Mutational analysis of a minibinder designed against a Halomicrobium ArsR-family regulator

The starting design was a 75-residue minibinder modelled with one strand laid along a strand of its target, an ArsR-family transcriptional regulator from Halomicrobium. All structures described here were computational predictions, and each outcome was a calculated assessment of the interface, not a measurement.

Target sequence: MSQSQPAPERQDSNRIYHVLSNKHAREILRQIATDSKTIQDLTAVCSASRVTIYRQLDRLQEAGLVSTQMSYDPDGHHRRTYRARHAEITIAVGHEGLTVDIDHRCQ

Starting binder sequence: MKKRKKFSLESPDKIEGFPFPISIEGDSDDPEKEEKILKKAAKNLDLAEIIKKAAIMALKSKSKYIIRLRLEPKN

Co-folded model of the target and the binder:
């Protein structure tokens, strides 16, 4: 039974594969690849609805591909920005299956 | 039939709008055929299609593939 436990980083591999299969998630990554963006920015440029963008951002965060920062506006409102994380994703494909690995090194 | 061949994707050189580079390395008995199939899938920038084609070929020919995606944000 103990041999069936997944390694900690392998639990994230299914999330990475699934979110990258979604075209809206890929579009969001394309838009934030150069600059962080707010939900307002993404809604203006992405083809998906606001609800879909939020859902894909949540999935991208859970997969470790996107991070967020909260900033505090002078008028008392919080403002969330989203940015892509530095990452190298390695997908190994063989007859025995598929594995996905992510590396967040600086560079 | 003994050496794997690296399959070079057309991004980023040919597809400037693609958000991050992709490279594929293959270990195959028939690298010319398999490289051609994967290059066609890569032209459409569809990661799911690339993985699907690679998986089919891995099951049929015991090929192995390494697909690398690099997210390199500027900020």
């Amino acid at each position: 039974m103990s041999q069936s436990q997944p390694a900690p980083e392998r639990q994230d591999s299914n999330r990475i594969y699934h979110v990258l299969s979604n075209k809206h998630a890929r579009e969001i990554l394309r838009q934030i690849a150069t600059d962080s963006k707010t939900i307002q920015d993404l809604t203006a440029v992405c083809s998906a609805s606001r609800v879909t963008i939020y859902r894909q951002l949540d999935r991208l965060q859970e997969a470790g591909l996107v991070s967020t920062q909260m900033s505090y506006d002078p008028d008392g409102h919080h403002r969330r920005t989203y940015r892509a994380r530095h990452a190298e994703i390695t997908i190994a494909v063989g007859h025995e299956g598929l594995t996905v690995d992510i590396d967040h090194r600086c560079q | 039939m003994k050496k794997r061949k690296k399959f070079s994707l057309e991004s980023p050189d040919k597809i400037e709008g693609f958000p991050f580079p992709i490279s594929i390395e293959g270990d195959s008995d028939d690298p010319e055929k398999e490289e051609k199939i994967l290059k066609k899938a890569a032209k459409n920038l569809d990661l799911a299609e690339i993985i699907k084609k690679a998986a089919i070929m891995a099951l049929k020919s015991k090929s192995k593939y390494i697909i690398r995606l690099r997210l390199e944000p500027k900020n």

The binder's third strand ran antiparallel to the target strand, with Tyr65, Ile67, Leu69 and Leu71 forming backbone hydrogen bonds to target Val93, Ile91, Ile89 and Ala87, respectively. Alongside it, the binder's second helix placed Leu47 against target Leu20 and Ile51 against target Tyr17 and Ile91, then extended toward target His95. The binder's tail, including Pro73 and Lys74, lay across target residues 84–86 and the loop containing target Ala33. Each trial mutated the best binder so far, called the incumbent, and was compared with it. Mutations always refer to the binder.

Trial 1. Ala58Asp and Leu59Ser altered neighbouring residues of the second helix that rested on target Gly94 and His95, respectively. The pair was expected to hurt binding severely and was discarded. The mutant could not be placed on the target with any confidence. Burying a carboxylate where a methyl group had fitted, or losing the leucine's nonpolar surface, may have destabilized this end of the interface.

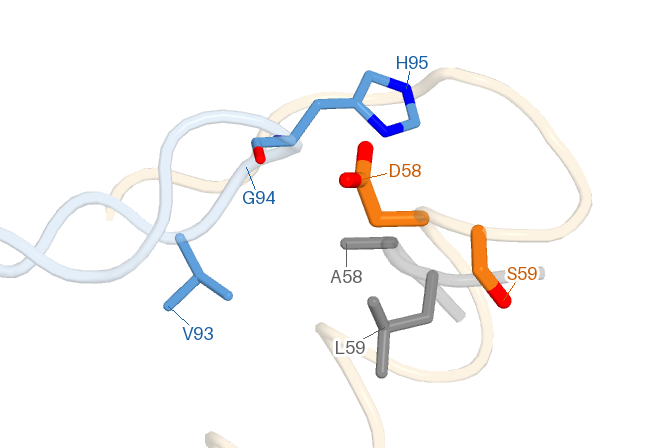
Ala58Asp and Leu59Ser near target Val93, Gly94 and His95, with old side chains in gray, new ones in orange and target residues in blue. These views use one predicted model apiece and draw its polar contacts as dashes; the discussion ignores those that don't recur across predictions.

Trial 2. Glu16Lys, in a loop, and Lys36Glu, in the first helix, reversed the charges of two residues that had no persistent contact with the target. The exchange was expected to help, and this variant became the incumbent. Neither new residue engaged the target, so the contacts did not account for the gain.

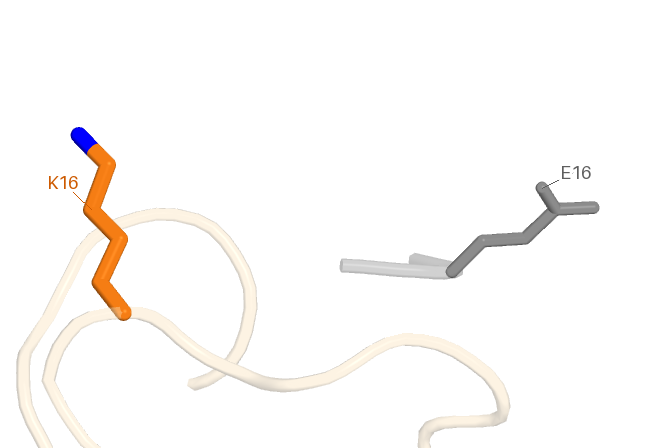
Glu16Lys, with the old binder superimposed on the new pose and no target residue near enough to be drawn.

Trial 3. Tyr65Asn replaced a third-strand residue that both hydrogen-bonded through its backbone to target Val93 and leaned against it, while Glu72Ala shortened a tail residue that only grazed target His86. Together they were expected to hurt, and neither was kept. Asn65 preserved the backbone bond but not the packing, and binder Ile66 lost contact with target Ala92, although binder Ala54 closed on target Val93. A small polar side chain probably covered the valine less well.

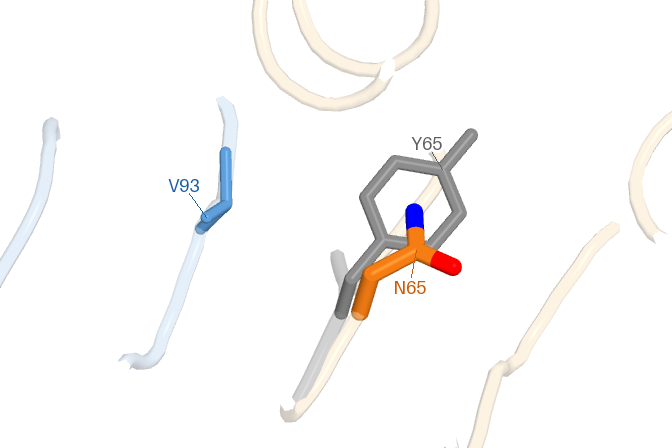
Tyr65Asn beside target Val93.

Trial 4. Asn44Asp changed a first-helix residue with no lasting target contact, and Leu47Ile changed the second-helix residue lying on target Leu20. No appreciable difference was expected, so the incumbent stood. Ile47 still met target Leu20, Asp44 remained unengaged, and binder Ala48 gained contact with target Tyr17. Either aliphatic isomer appeared able to cover this patch.

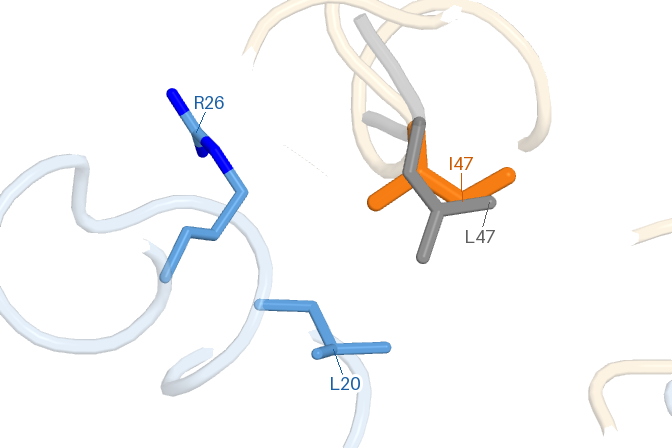
Leu47Ile with target Leu20 and Arg26.

Trial 5. Ala54Arg enlarged a second-helix residue at the edge of target Val93, and Arg68Ala removed a third-strand side chain that hydrogen-bonded to target Thr90. This combination was expected to hurt greatly and was rejected. Ala68 lost the bond and merely brushed target Ile89, while Arg54 gained no real hold on the valine. The missing bond and a bulky charge beside a nonpolar residue were both plausible causes.

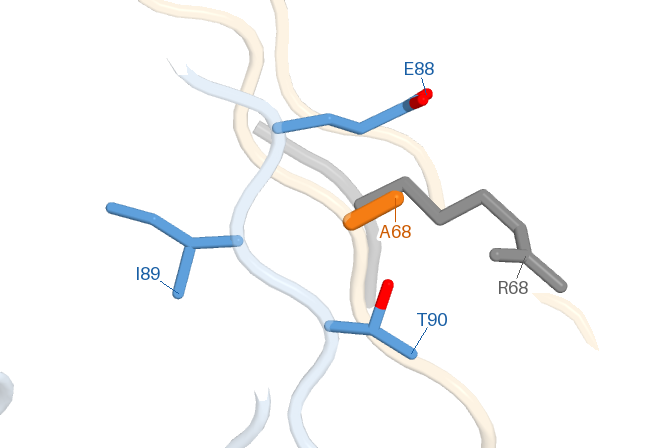
Arg68Ala opposite target Glu88, Ile89 and Thr90.

Trial 6. Glu72Arg and Lys74Tyr both fell in the tail, where Glu72 skimmed target His86 and Lys74 lay on target Thr34 with a backbone hydrogen bond to target Ala33. The changes were expected to hurt and were not retained. Tyr74 kept contact with target Thr34 and both touched and hydrogen-bonded to target Arg83, but the bond to target Ala33 disappeared. Arg72 remained peripheral. The new contacts may not have compensated for the lost backbone anchor.

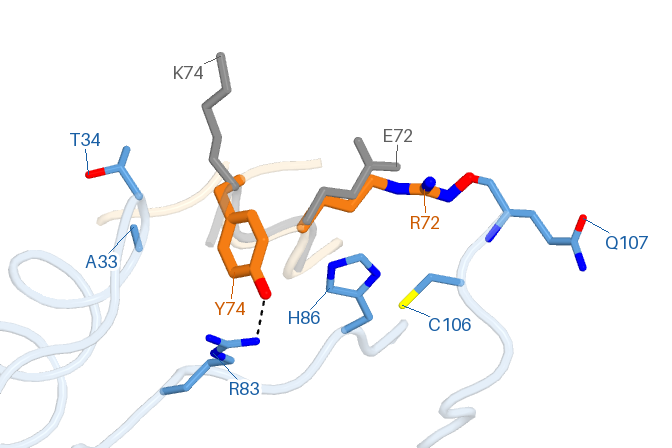
Lys74Tyr and Glu72Arg with target Ala33, Thr34, Arg83, His86, Cys106 and Gln107.

Trial 7. Ile67Met and Leu71Phe modified the third strand, where Ile67 paired with target Ile91, and Leu71 paired with target Ala87 while packing against that residue and target Leu65. The substitutions were expected to hurt, leaving the incumbent in place. Both backbone pairings survived, and Phe71 reached target Leu29. However, binder Pro19 lost contact with that leucine and binder Lys74 with target Thr34, suggesting that the added reach came at the expense of neighbouring contacts.

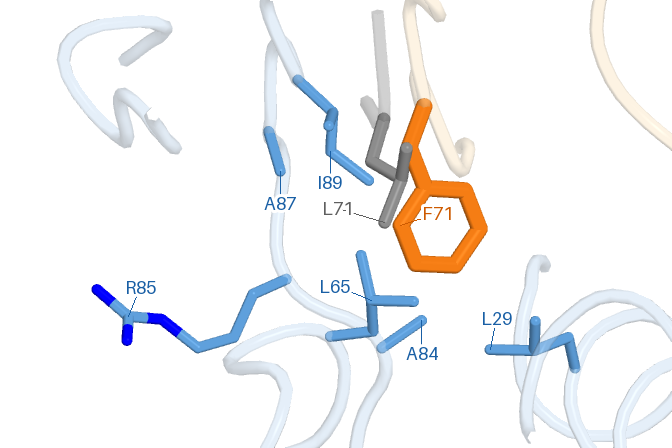
Leu71Phe among target Leu29, Leu65, Ala84, Arg85, Ala87 and Ile89.

Trial 8. Ile51Tyr replaced the second-helix residue seated against target Tyr17 and Ile91, and was combined with Ile67Met at the strand position paired with target Ile91. Here the mutations were expected to hurt substantially, and both were dropped. Tyr51 still met target Tyr17 but exchanged Ile91 for target Val93 and Leu98, while Met67 now packed against target Ile91. Binder Asp46 lost its salt bridge to target Arg26, and binder Pro19 and Phe20 also lost contacts. The rigid ring may have been too large to fit without shifting the binder.

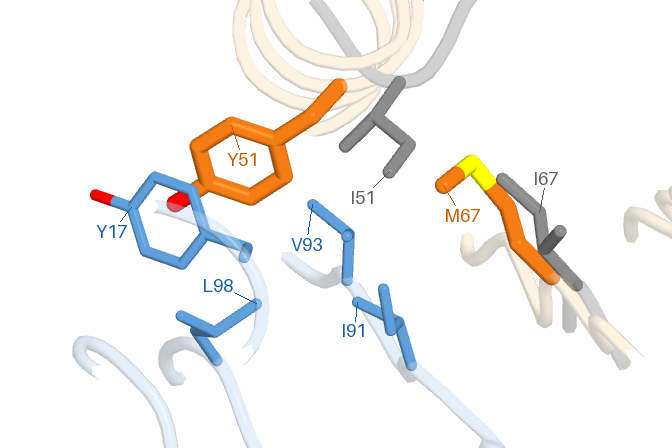
Ile51Tyr and Ile67Met with target Tyr17, Ile91, Val93 and Leu98.

Trial 9. Tyr65Val changed the strand residue paired with and resting on target Val93, and Pro73Leu replaced the proline lying across target Ala84, Arg85 and His86. The variant was set aside, as the pair was expected to hurt badly. Val65 retained only its backbone bond, Leu73 shifted to target Ala33 and Arg83, and the salt bridge from binder Asp46 to target Arg26 broke. Proline's rigidity may have held the tail in position, though reduced packing at binder position 65 could also have contributed.

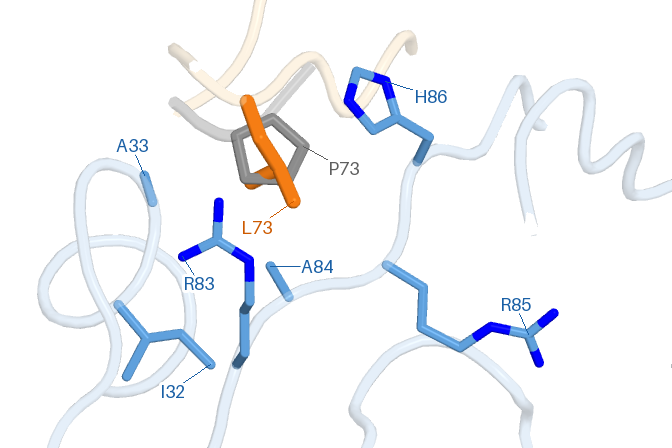
Pro73Leu with target Ile32, Ala33, Arg83, Ala84, Arg85 and His86.

Trial 10. Ile66Val and Ile67Val each removed one carbon from the third strand, where Ile66 lay against target Ala92 and Ile67 paired with target Ile91. The trimming was expected to hurt and was not carried forward. Val67 maintained the backbone bond, but Val66 left target Ala92 and only glanced off target Thr90 and Ile91. Thinner nonpolar packing was a likely explanation.

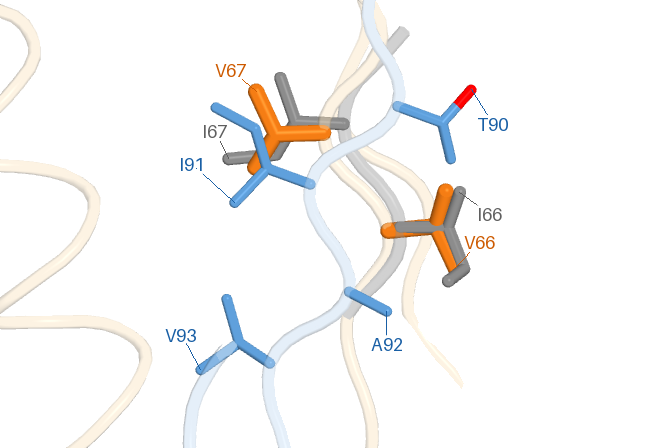
Ile66Val and Ile67Val along target Thr90, Ile91, Ala92 and Val93.

Trial 11. Phe20Leu replaced a loop residue resting on target Ala33, while Ile67Val again shortened the strand partner of target Ile91. These mutations were expected to hurt, and the incumbent remained. Val67 kept its backbone bond, but the new leucine made no sustained target contact, and binder Leu71 stopped packing against target Ala87. The phenyl ring had probably supplied reach that leucine lacked.

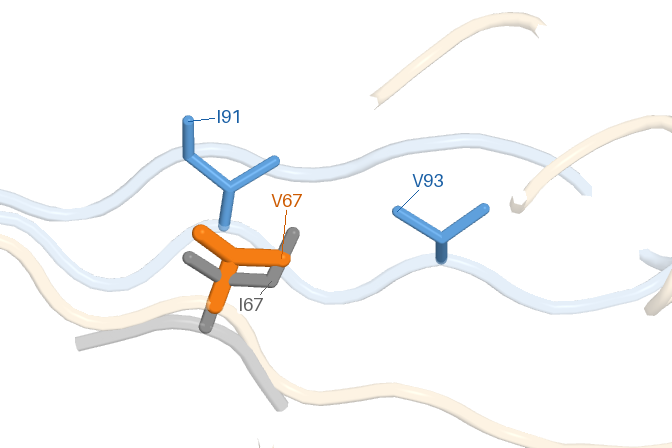
Ile67Val near target Ile91 and Val93.

Trial 12. Ser61Tyr enlarged a second-helix residue with no regular target contact, and Leu69Ile altered the strand residue that paired with and packed against target Ile89. This pair was expected to help, and both mutations entered the incumbent. Tyr61 stayed clear of the target. Ile69 kept the backbone bond without the side-chain contact, and binder Leu47 gained contact with target Arg26. Isoleucine's preference for strands may have steadied the pairing, but its contribution could not be separated from that of Tyr61.

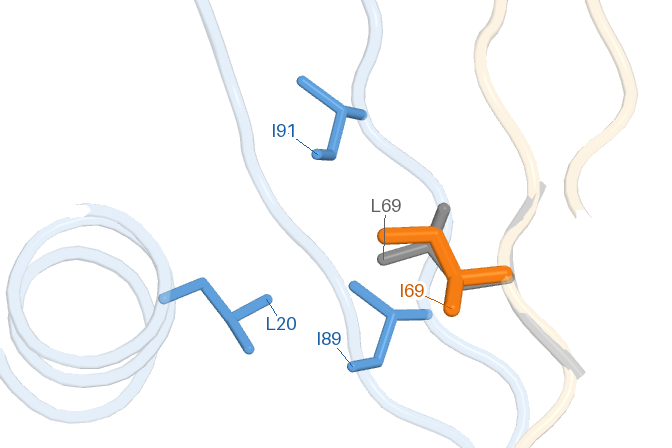
Leu69Ile with target Leu20, Ile89 and Ile91.

Trial 13. Ile67Val, opposite target Ile91, was combined with Leu71Phe, at a leucine that now touched target Leu65, Ala87 and Ile89. The combination was expected neither to help nor to hurt, and was not adopted. Both backbone bonds persisted, and Phe71 added target Leu29 and His86 to the leucine's contacts. The ring could evidently be accommodated here. The contrast with trial 7 might have reflected either the different residue at binder position 67 or the changed incumbent.

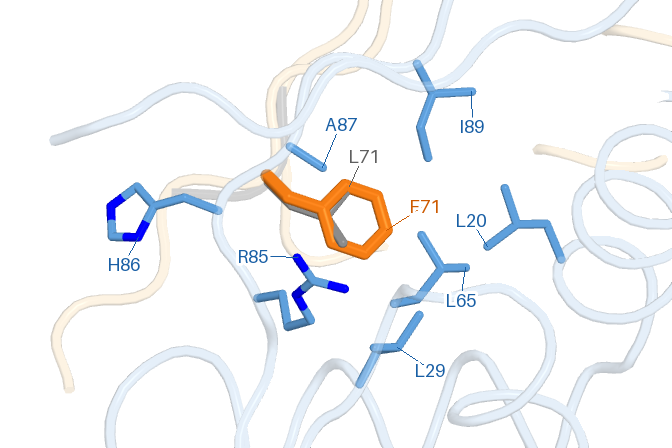
Leu71Phe among target Leu20, Leu29, Leu65, Arg85, His86, Ala87 and Ile89.

Trial 14. Lys2Ser changed a loop residue that did not engage the target, and Tyr65Ile changed a strand residue whose contact with target Val93 was by now through the backbone alone. Binding was expected to be essentially unchanged, and the incumbent was retained. Ile65 made the same bond, and Ser2 remained free of the target. In this background, a large aliphatic residue appeared to be an adequate substitute for the tyrosine.

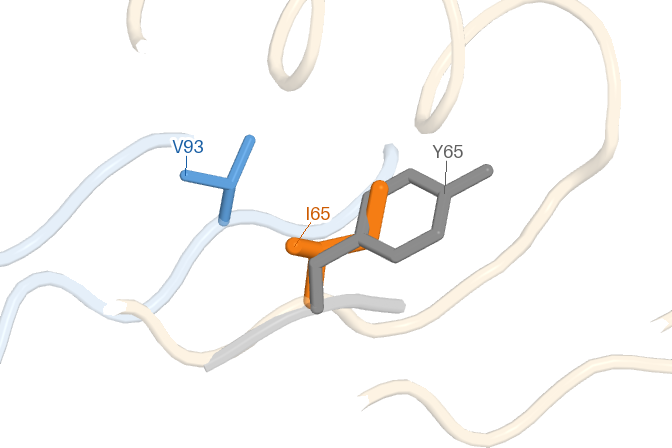
Tyr65Ile beside target Val93.

Trial 15. Ile51Gln and Leu71Arg introduced polar groups at two nonpolar sites, the first facing target Tyr17 and Ile91 and the second target Leu65, Ala87 and Ile89. They were expected to hurt severely and were rejected. Gln51 touched only target Tyr17. Arg71 kept its strand pairing but abandoned the hydrophobic packing, meeting target His86 and bonding to the backbone of target Ala33 close to the like charge of target Arg83. Binder Lys74 lost its own bond to that alanine, and binder Pro73 lost much of its footing. Reduced hydrophobic burial and charge repulsion probably both contributed.

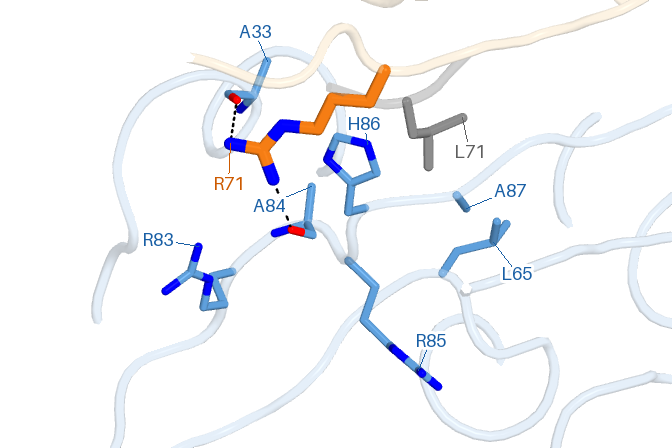
Leu71Arg with target Ala33, Leu65, Arg83, Ala84, Arg85, His86 and Ala87.

Trial 16. Ile66Met and Ile69Trp replaced third-strand residues, one lightly touching target Thr90 and Ile91 and the other paired with target Ile89. The pair was expected to hurt considerably, so neither was kept. Met66 settled on target Thr90, and Trp69 contacted target Leu20, Ile89 and Ile91. Meanwhile, binder Leu47 lost target Arg26, binder Leu71 lost its packing on target Ala87, and binder Lys74 lost its bond to target Ala33. The indole probably overfilled the space and displaced the surrounding contacts.

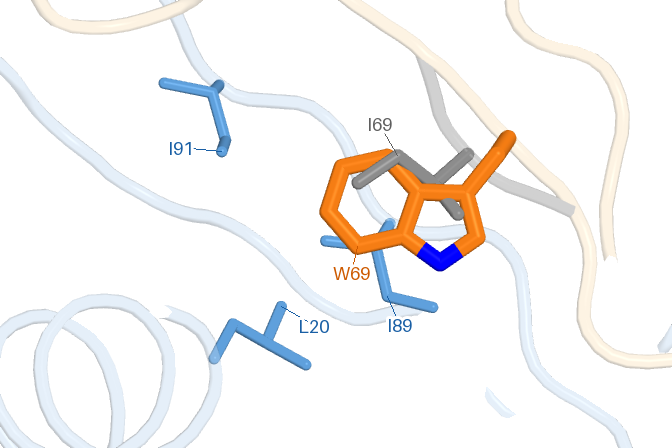
Ile69Trp against target Leu20, Ile89 and Ile91.

Trial 17. Leu45Gln changed a loop residue without a consistent target contact, and Ile51Met changed the helix residue facing target Tyr17 and Ile91. The two were expected to help, and the variant replaced the incumbent. Met51 kept both contacts and extended to target Leu20, whereas Gln45 did not engage the target. A flexible, nonpolar chain plausibly suited this cavity better than a rigid tyrosine or polar glutamine, although no trial isolated it.

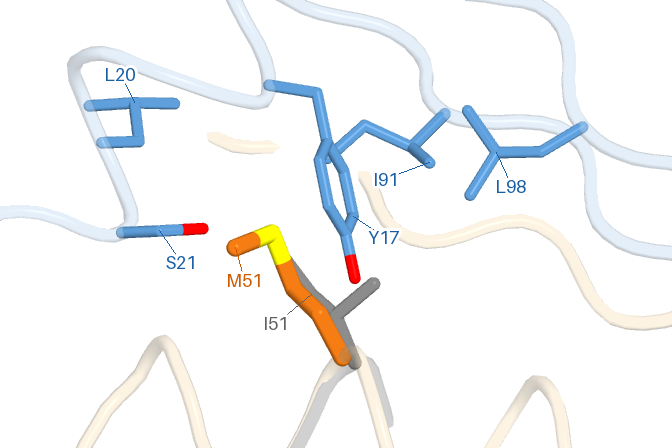
Ile51Met among target Tyr17, Leu20, Ser21, Ile91 and Leu98.

Trial 18. Tyr65Ile, at the strand partner of target Val93, was combined with Arg68Val, at the residue hydrogen-bonded to target Thr90. This pairing was expected to hurt and was discarded. Ile65 kept its backbone bond, while Val68 touched target Glu88 and lost the bond to the threonine. Binder Arg70 gained a salt bridge to target Glu88. Because Tyr65Ile had appeared harmless in trial 14, loss of Arg68 was the likelier cause.

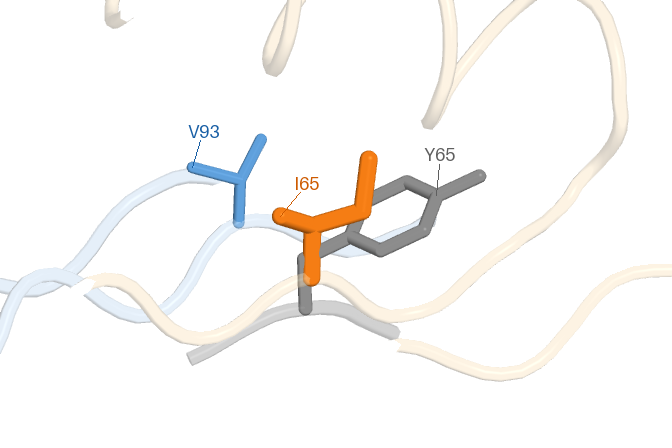
Tyr65Ile next to target Val93.

Trial 19. Tyr65Val and Arg68Lys altered the same strand positions, opposite target Val93 and Thr90, respectively. They were expected to hurt greatly, and the incumbent was unchanged. Val65 preserved the backbone bond, and binder Arg70 again formed a salt bridge with target Glu88. Lys68 lay against target Thr90 without hydrogen-bonding to it, suggesting that positive charge could not replace the geometry of the guanidinium group. Valine may also have been too small, though the contacts did not explain the size of the loss.

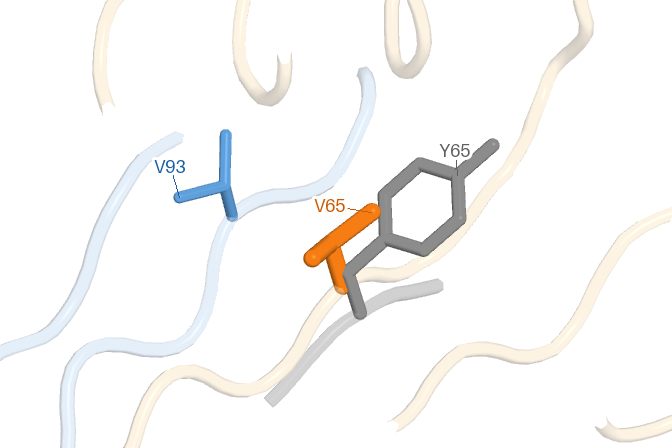
Tyr65Val beside target Val93.

The best design was that of trial 17, which carried Glu16Lys, Lys36Glu, Leu45Gln, Ile51Met, Ser61Tyr and Leu69Ile. Its interface was predicted with confidence, and it was expected to bind far better than the starting design.

Final binder sequence: MKKRKKFSLESPDKIKGFPFPISIEGDSDDPEKEEEILKKAAKNQDLAEIMKKAAIMALKYKSKYIIRIRLEPKN

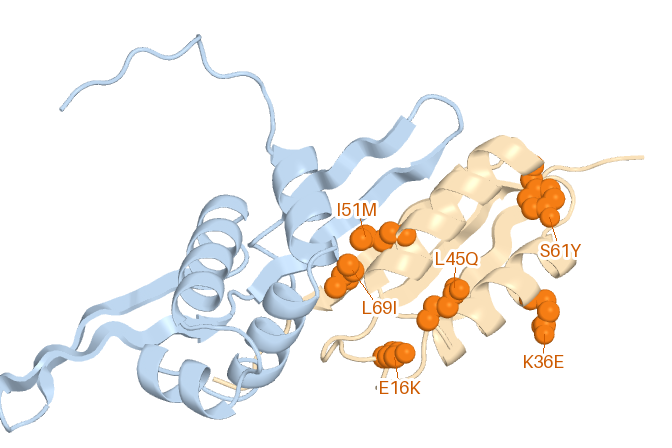
The whole final complex, with the target in pale blue, the binder in pale orange and side chains that differ from the start as orange spheres.

Overall, the predictions favored a binder strand paired with target Ala87, Ile89, Ile91 and Val93, backed by nonpolar side chains of appropriate size. On the binder, these were methionine at 51 against target Tyr17, Leu20 and Ile91, leucine or isoleucine at 47 against target Leu20, isoleucine at 69, and leucine at 71 against target Leu65, Ala87 and Ile89. Tyrosine or isoleucine served at 65, while phenylalanine at 71 was at best neutral. Arginine was preferred at 68, where every replacement lost the hydrogen bond to target Thr90. At the margins, the favored designs retained binder Ala58 and Leu59 near target Gly94 and His95, binder Phe20 and Lys74 at target Ala33, binder Pro73 across target residues 84–86, and the salt bridge from binder Asp46 to target Arg26.

Because mutations were made in pairs, these assignments remained inferences. The predictions nevertheless argued against polar or charged residues at binder positions 51, 54, 58, 59 and 71, large rings at 51 and 69, short side chains at 65, and new contacts won by displacing those already in place.